# Designing a minibinder for a DUF7296 family protein

The surface this minibinder covers on its target, a DUF7296 family protein from Bacillota, consists mostly of loops and strands, with aromatic, polar and charged side chains. Two binder helices lie across it. Every structure here is a computer model, and every outcome a prediction rather than a measurement.

Target sequence: MDRTINTKFFTFRQNNSGGYFIINDYVARFVIIEARDANEAISKAIKITKNYSQSCPCCGKRWNLRVNDNDGTDEPMVFNTKIKEKEHKSDFGCETIIYYYNGQKEKLWYKSGN

Starting binder: SARLFGEFLLMVADVFKEYVRKRGLQNASEAELKKAFDAFFEKNRDNLRKSFNNLYKGEFTADILYKLMLEELKKNGKTLEDHVKQ

This is the structural model for those sequences.
Amino acid sequence: MDRTINTKFFTFRQNNSGGYFIINDYVARFVIIEARDANEAISKAIKITKNYSQSCPCCGKRWNLRVNDNDGTDEPMVFNTKIKEKEHKSDFGCETIIYYYNGQKEKLWYKSGN
Amino acid sequence: SARLFGEFLLMVADVFKEYVRKRGLQNASEAELKKAFDAFFEKNRDNLRKSFNNLYKGEFTADILYKLMLEELKKNGKTLEDHVKQ
């Protein structure tokens, strides 16, 4: 009996509610999760982001955790652009943490531009 | 998709808010905010172009991106002036 685990990458982003992004060892501007489907990715994202949540009544929740199966990609992507470590020195929104299905974590840090 | 492009525009708005606030421009006039946006666009042109061109079939200029960003903020009940103060 053949068993195949098919996974996709699901990208979650934060807004900067309260005037800042939360960037540390666990979350960044983007959190990308490798999972078997969108529901599994959402469940993992909830656990990862629960201690880094914030809500402004006029601004909404920091984390938009809504994805569906059609949002899954074959490799890590941000806004339909492949993530590449140290690809740019520009600071537009590149801080990303990737949580792989096997439990490994990869951090891709780019400084924010001023 | 249209949803993903909208999310990109909101991220542009959020990163621009950070840019504005770090420079003390959050209470600046509409004209001064547009001037700041032009500088922000030039500084981040290459990263912005990649995502923009992957998501939108249209001309990539500071004026067009600014207009689209304002329209997306409006869909979410916000002006740029209010957004940068939040």

Each variant is compared with the parent sequence, the best design so far. Substitutions are always in the binder.

## 1. E7→Q + N47→F

Problem: Is E7→Q + N47→F likely to hurt the interaction?

Solution: Yes, predicted binding falls. On helix 2, F47 trades a hydrogen bond to target S90 for packing against target F92. On helix 1, Q7 stays as peripheral as E7. Neither substitution can be blamed alone.

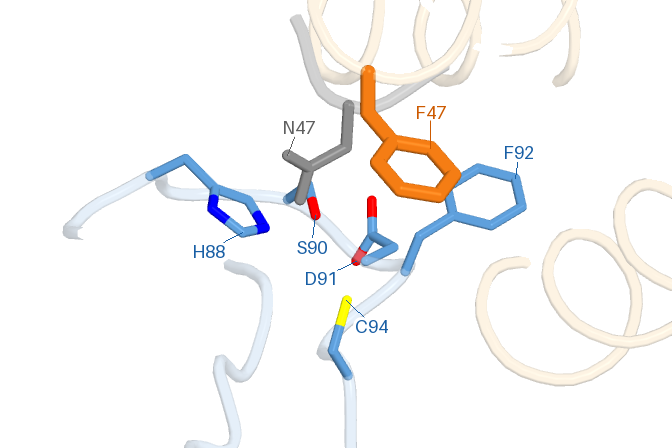
N47→F near target S90 and F92, with the old side chain gray, the new one orange and target residues blue. Only one of the repeated predictions is pictured each time, with dashes for its possible hydrogen bonds; only those that persist from model to model count as bonds in the text.

## 2. N47→H + K78→V

Problem: Does N47→H + K78→V raise binding?

Solution: No, it is predicted to lower it. H47 also exchanges target S90 for F92, while V78, in a loop, loses lysine's faint contact with target C58 and C59.

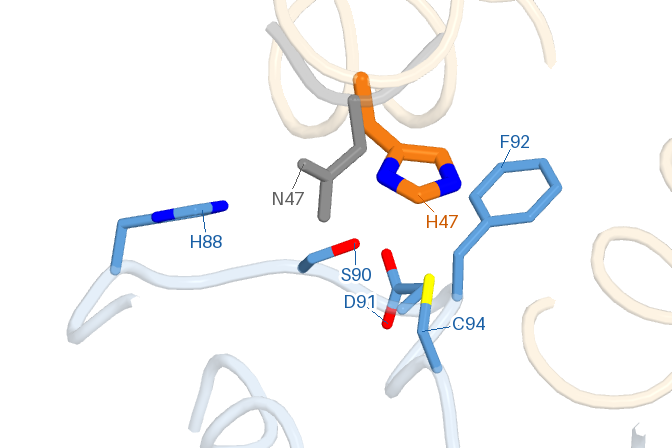
N47→H near target S90, D91 and F92.

## 3. L4→D + K17→R

Problem: Does L4→D + K17→R affect binding?

Solution: It seems to: modelled binding weakens sharply. R17 keeps lysine's hydrogen bonds to target N16. D4 largely loses leucine's packing on target F79, and a carboxylate may be poorly accommodated beside that ring.

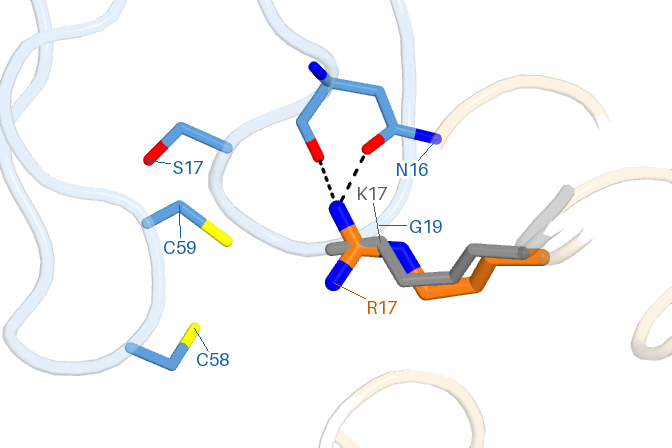
K17→R near target N16.

## 4. L4→E + E7→A

Problem: Should we expect L4→E + E7→A to do harm?

Solution: Yes, predicted binding drops steeply. The complex cannot be modelled reliably, so the new contacts are unknown. Again, an acid replaces the leucine covering target F79.

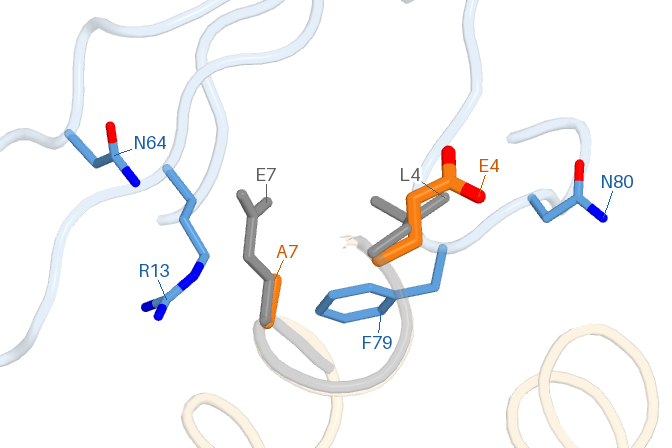
L4→E + E7→A near target R13, N64, F79 and N80.

## 5. E7→V + V15→S

Problem: Does E7→V + V15→S strengthen binding?

Solution: No, computed binding is much weaker, with no dependable placement of the binder. E7 only grazes the target in the parent, whereas V15 rests on target F92. Losing that nonpolar contact may contribute.

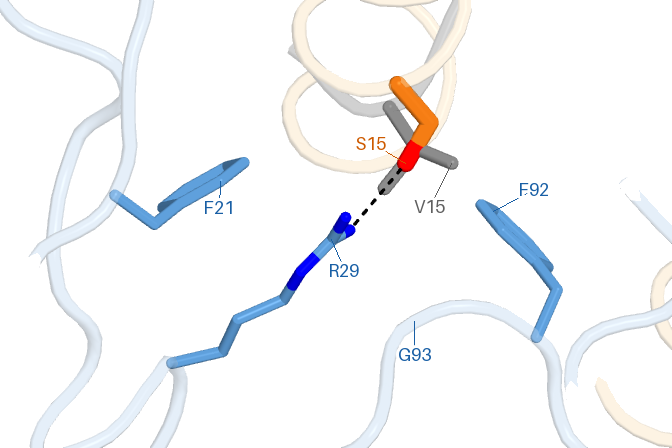
V15→S near target F21, R29 and F92.

## 6. L4→V + K43→Y

Problem: Does L4→V + K43→Y make a difference?

Solution: Apparently so: predicted binding weakens. V4 still touches target F79. On helix 2, Y43 lies against target D91, whereas lysine touched G113 and N114. These contacts do not clearly explain the loss.

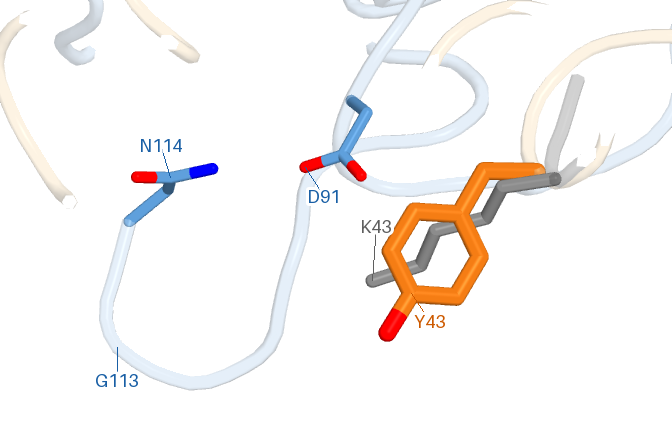
K43→Y with target D91, G113 and N114.

## 7. N47→V + S51→Y

Problem: Is N47→V + S51→Y likely to hurt?

Solution: No, predicted binding stays about the same, and the parent stands. Hydrogen bonds to target S90 and T81 disappear. V47 meets target F92, and Y51 spreads across target V78, F79, T81, F92 and C94. Broader packing need not improve a design.

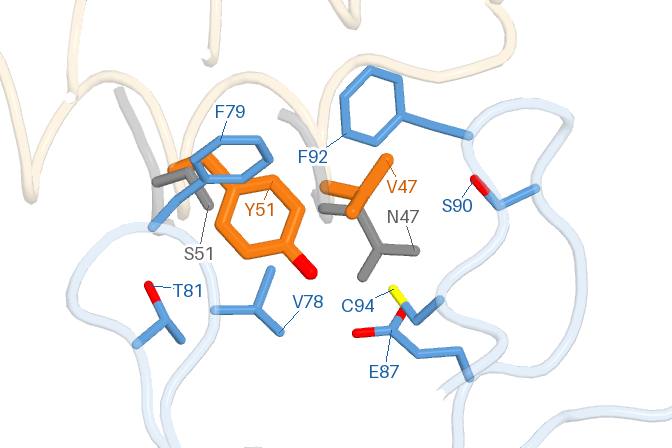
N47→V + S51→Y near target F79, T81, S90 and F92.

## 8. L4→N + M11→D

Problem: Does L4→N + M11→D raise binding?

Solution: It does in the prediction, and this variant becomes the parent sequence. Midway along helix 1, M11 packed against target R13, F21, F30 and F79. D11 gives up F21 and F30 but forms salt bridges with R13 and R29. Binder E7 also pairs with R13, while binder E18 loses R29. N4 hardly reaches target F79, so matching the arginines' charge is the likelier source of the gain.

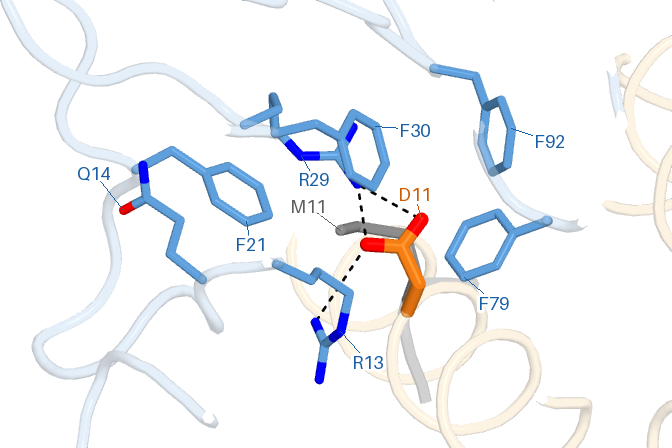
M11→D among target R13, F21, R29, F30 and F79.

## 9. S1→A + K43→Q

Problem: Does S1→A + K43→Q affect binding?

Solution: It seems to: computed binding weakens. The terminal A1 loses a faint contact with target D71. In this parent, K43 forms a salt bridge with target D91, which neutral glutamine cannot preserve, a plausible cost.

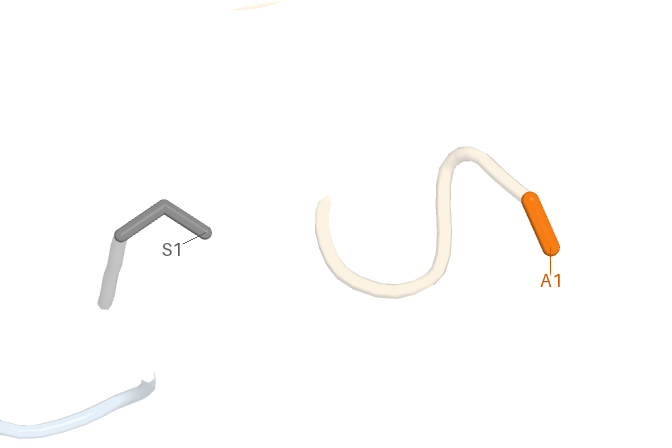
S1→A, with the old binder laid onto the new pose and no target residue close enough to draw.

## 10. N47→F + S51→D

Problem: Should we expect N47→F + S51→D to do harm?

Solution: No, it is predicted to help, and both substitutions carry forward. F47 gives up a hydrogen bond to the backbone of target E87 and packs against K86, E87, S90, F92 and C94. D51 turns serine's hydrogen bond to target K86 into a salt bridge, bonds to T81 and touches F79. F47 also appeared in the unfavorable first variant, so its value may depend on the accompanying substitutions.

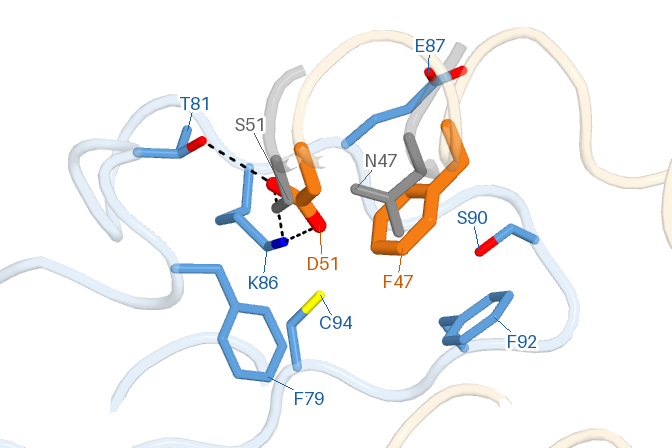
N47→F + S51→D near target T81, K86, F92 and C94.

## 11. D11→W + D14→S

Problem: Does D11→W + D14→S strengthen binding?

Solution: No, predicted binding falls drastically, and the pose becomes uncertain. Both aspartates paired with target R13, and D11 also with R29. Removing their charges while adding a bulky ring probably disrupts this network.

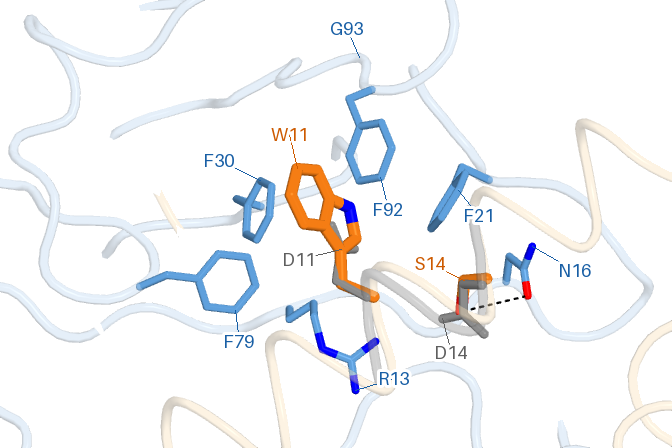
D11→W + D14→S near target R13, N16, F21 and F79.

## 12. D14→E + F40→Y

Problem: Does D14→E + F40→Y make a difference?

Solution: Apparently so: modelled binding is far weaker, with no trustworthy pose. E14 keeps the charge but may be too long to fit beside target R13, N15 and N16. Y40 adds a hydroxyl where helix 2 meets target F92. Either could be responsible.

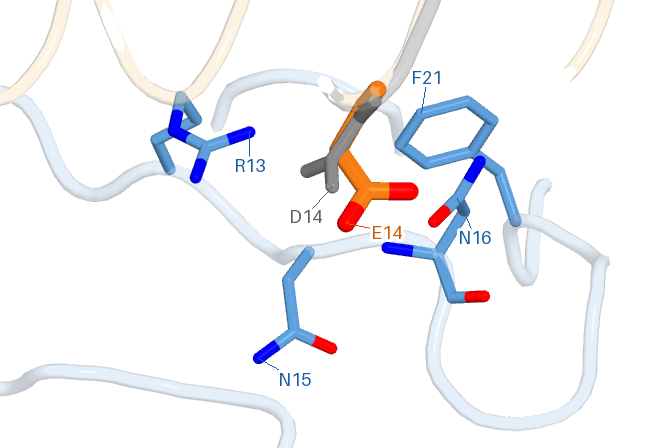
D14→E near target R13, N15 and N16, with the variant laid onto the earlier design's pose.

## 13. R3→E + F47→K

Problem: Is R3→E + F47→K likely to hurt?

Solution: Yes, the predicted loss is large. R3 donated hydrogen bonds to the backbone of target T11 and R66, whereas E3 sits near target D71 and probably repels it. K47 retains only target F92 from phenylalanine's broad contact patch.

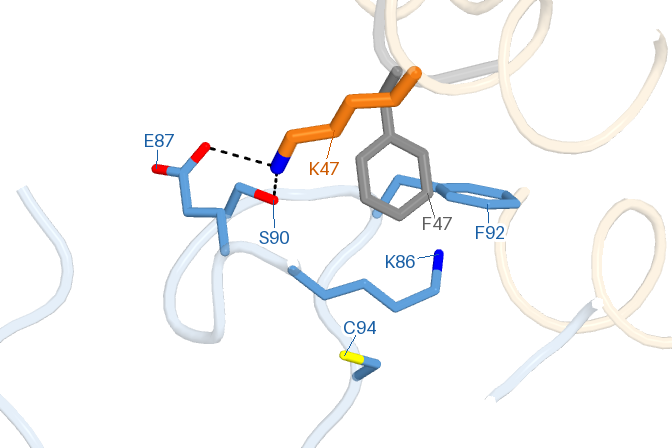
F47→K near target K86, E87, S90, F92 and C94.

## 14. N4→K + E7→A

Problem: Does N4→K + E7→A raise binding?

Solution: No, it lowers computed binding. K4 preserves the hydrogen bond to target N80, but A7 loses the salt bridge to target R13. Binder R3 also loses its bonds to the target backbone. Both losses may matter.

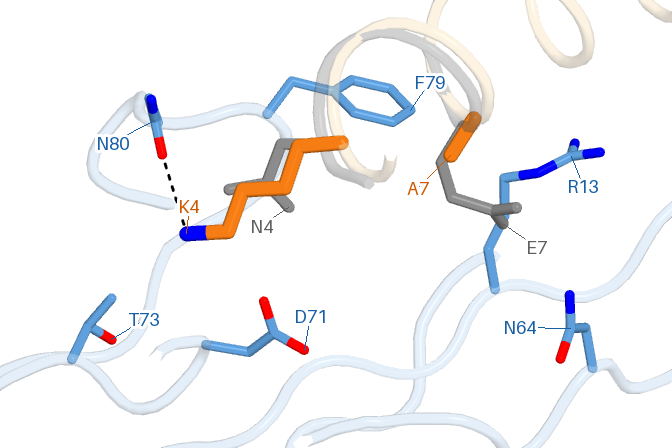
N4→K + E7→A near target R13, F79 and N80.

## 15. N4→Y + K17→F

Problem: Does N4→Y + K17→F affect binding?

Solution: It seems to: predicted binding weakens greatly. Y4 leaves target N80 for D71. F17 cannot supply lysine's hydrogen bonds to target N16 and makes no lasting contact. Helix 1 thus loses two likely polar anchors.

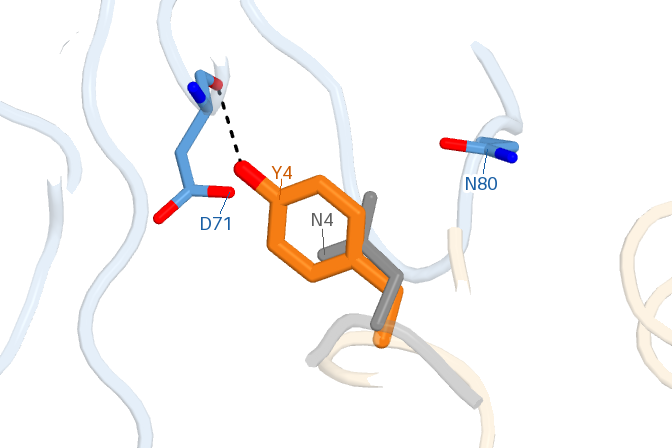
N4→Y with target D71 and N80.

## 16. E7→D + L10→A

Problem: Should we expect E7→D + L10→A to do harm?

Solution: Yes, modelled binding declines. D7 touches target F79 but no longer pairs with R13, presumably because it is too short. Position 10 only brushes target R13 with either side chain.

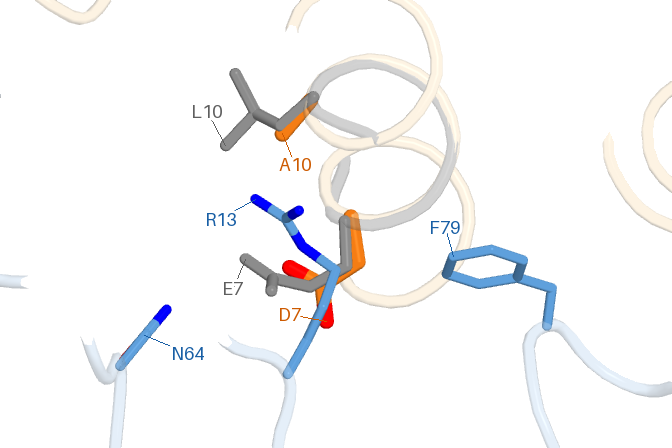
E7→D + L10→A near target R13, N64 and F79.

## 17. N4→L + D51→A

Problem: Does N4→L + D51→A strengthen binding?

Solution: No, it is expected to weaken it. The restored leucine loses the hydrogen bond to target N80 and scarcely meets F79. A51 loses the bonds to target T81 and K86, apparently with little packing in return.

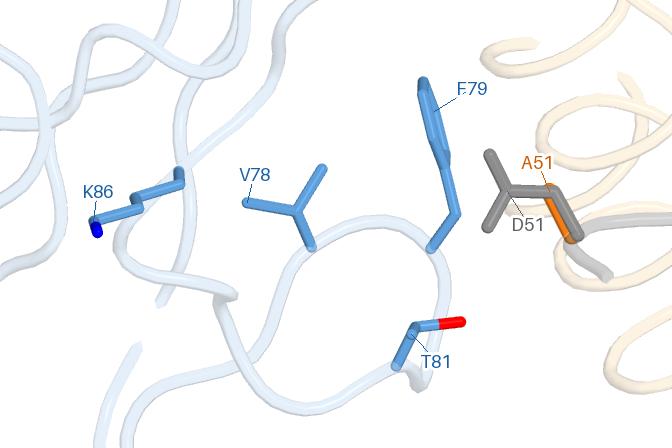
D51→A near target F79, T81 and K86.

## 18. E18→N + L55→N

Problem: Does E18→N + L55→N make a difference?

Solution: Apparently so: predicted binding improves, and both substitutions are kept. E18 had no stable partner, whereas N18 hydrogen-bonds to target N16. L55 packed on target F79 and N80; N55 hydrogen-bonds to N80 and the backbone of F79. Both amides seem to suit these polar loops, though their contributions cannot be separated.

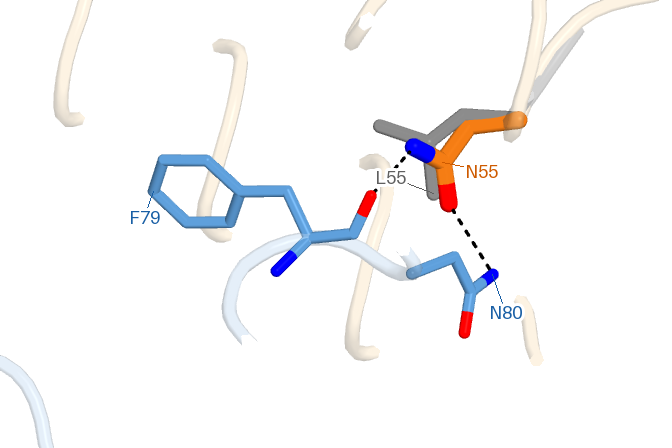
L55→N beside target F79 and N80.

## What this target wants

The best design carries L4→N + M11→D + E18→N + N47→F + S51→D + L55→N. Its interface is confidently modelled, and its predicted binding is far better than the starting binder's.

Final binder: SARNFGEFLLDVADVFKNYVRKRGLQNASEAELKKAFDAFFEKNRDFLRKDFNNNYKGEFTADILYKLMLEELKKNGKTLEDHVKQ

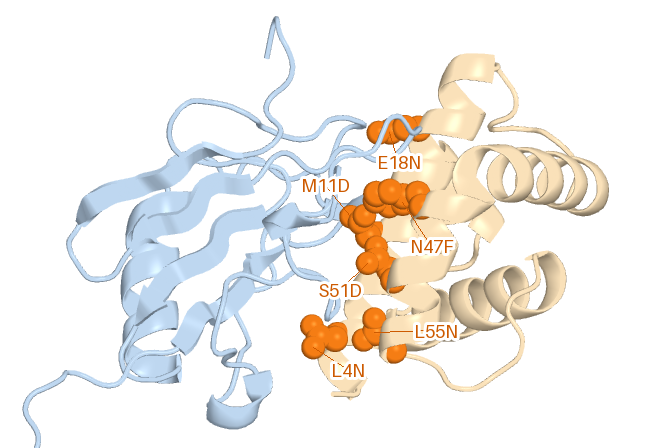
The final complex, with the target pale blue, the binder pale orange and side chains that differ from the start as orange spheres.

Because substitutions came in pairs, preferences at single positions are inferences. On helix 1, the predictions favor acids of suitable length: E7, D11 and D14 around target R13, with D11 also reaching R29. They favor hydrogen-bonding side chains on either side: R3 for the backbone of target T11 and R66, N4 for target N80, and K17 and N18 for target N16.

Around target F92, the models favor nonpolar packing from binder V12, V15, F40, F47 and L48, while binder F8 covers target F79. Helix 2 adds polar partners: K43 for target D91, D51 for target K86 and T81, and N54 and N55 for target N80.

The predictions argue against acids at binder positions 3 and 4, removing the charges that face target R13, and replacing hydrogen-bonding residues with rings at positions 4 and 17.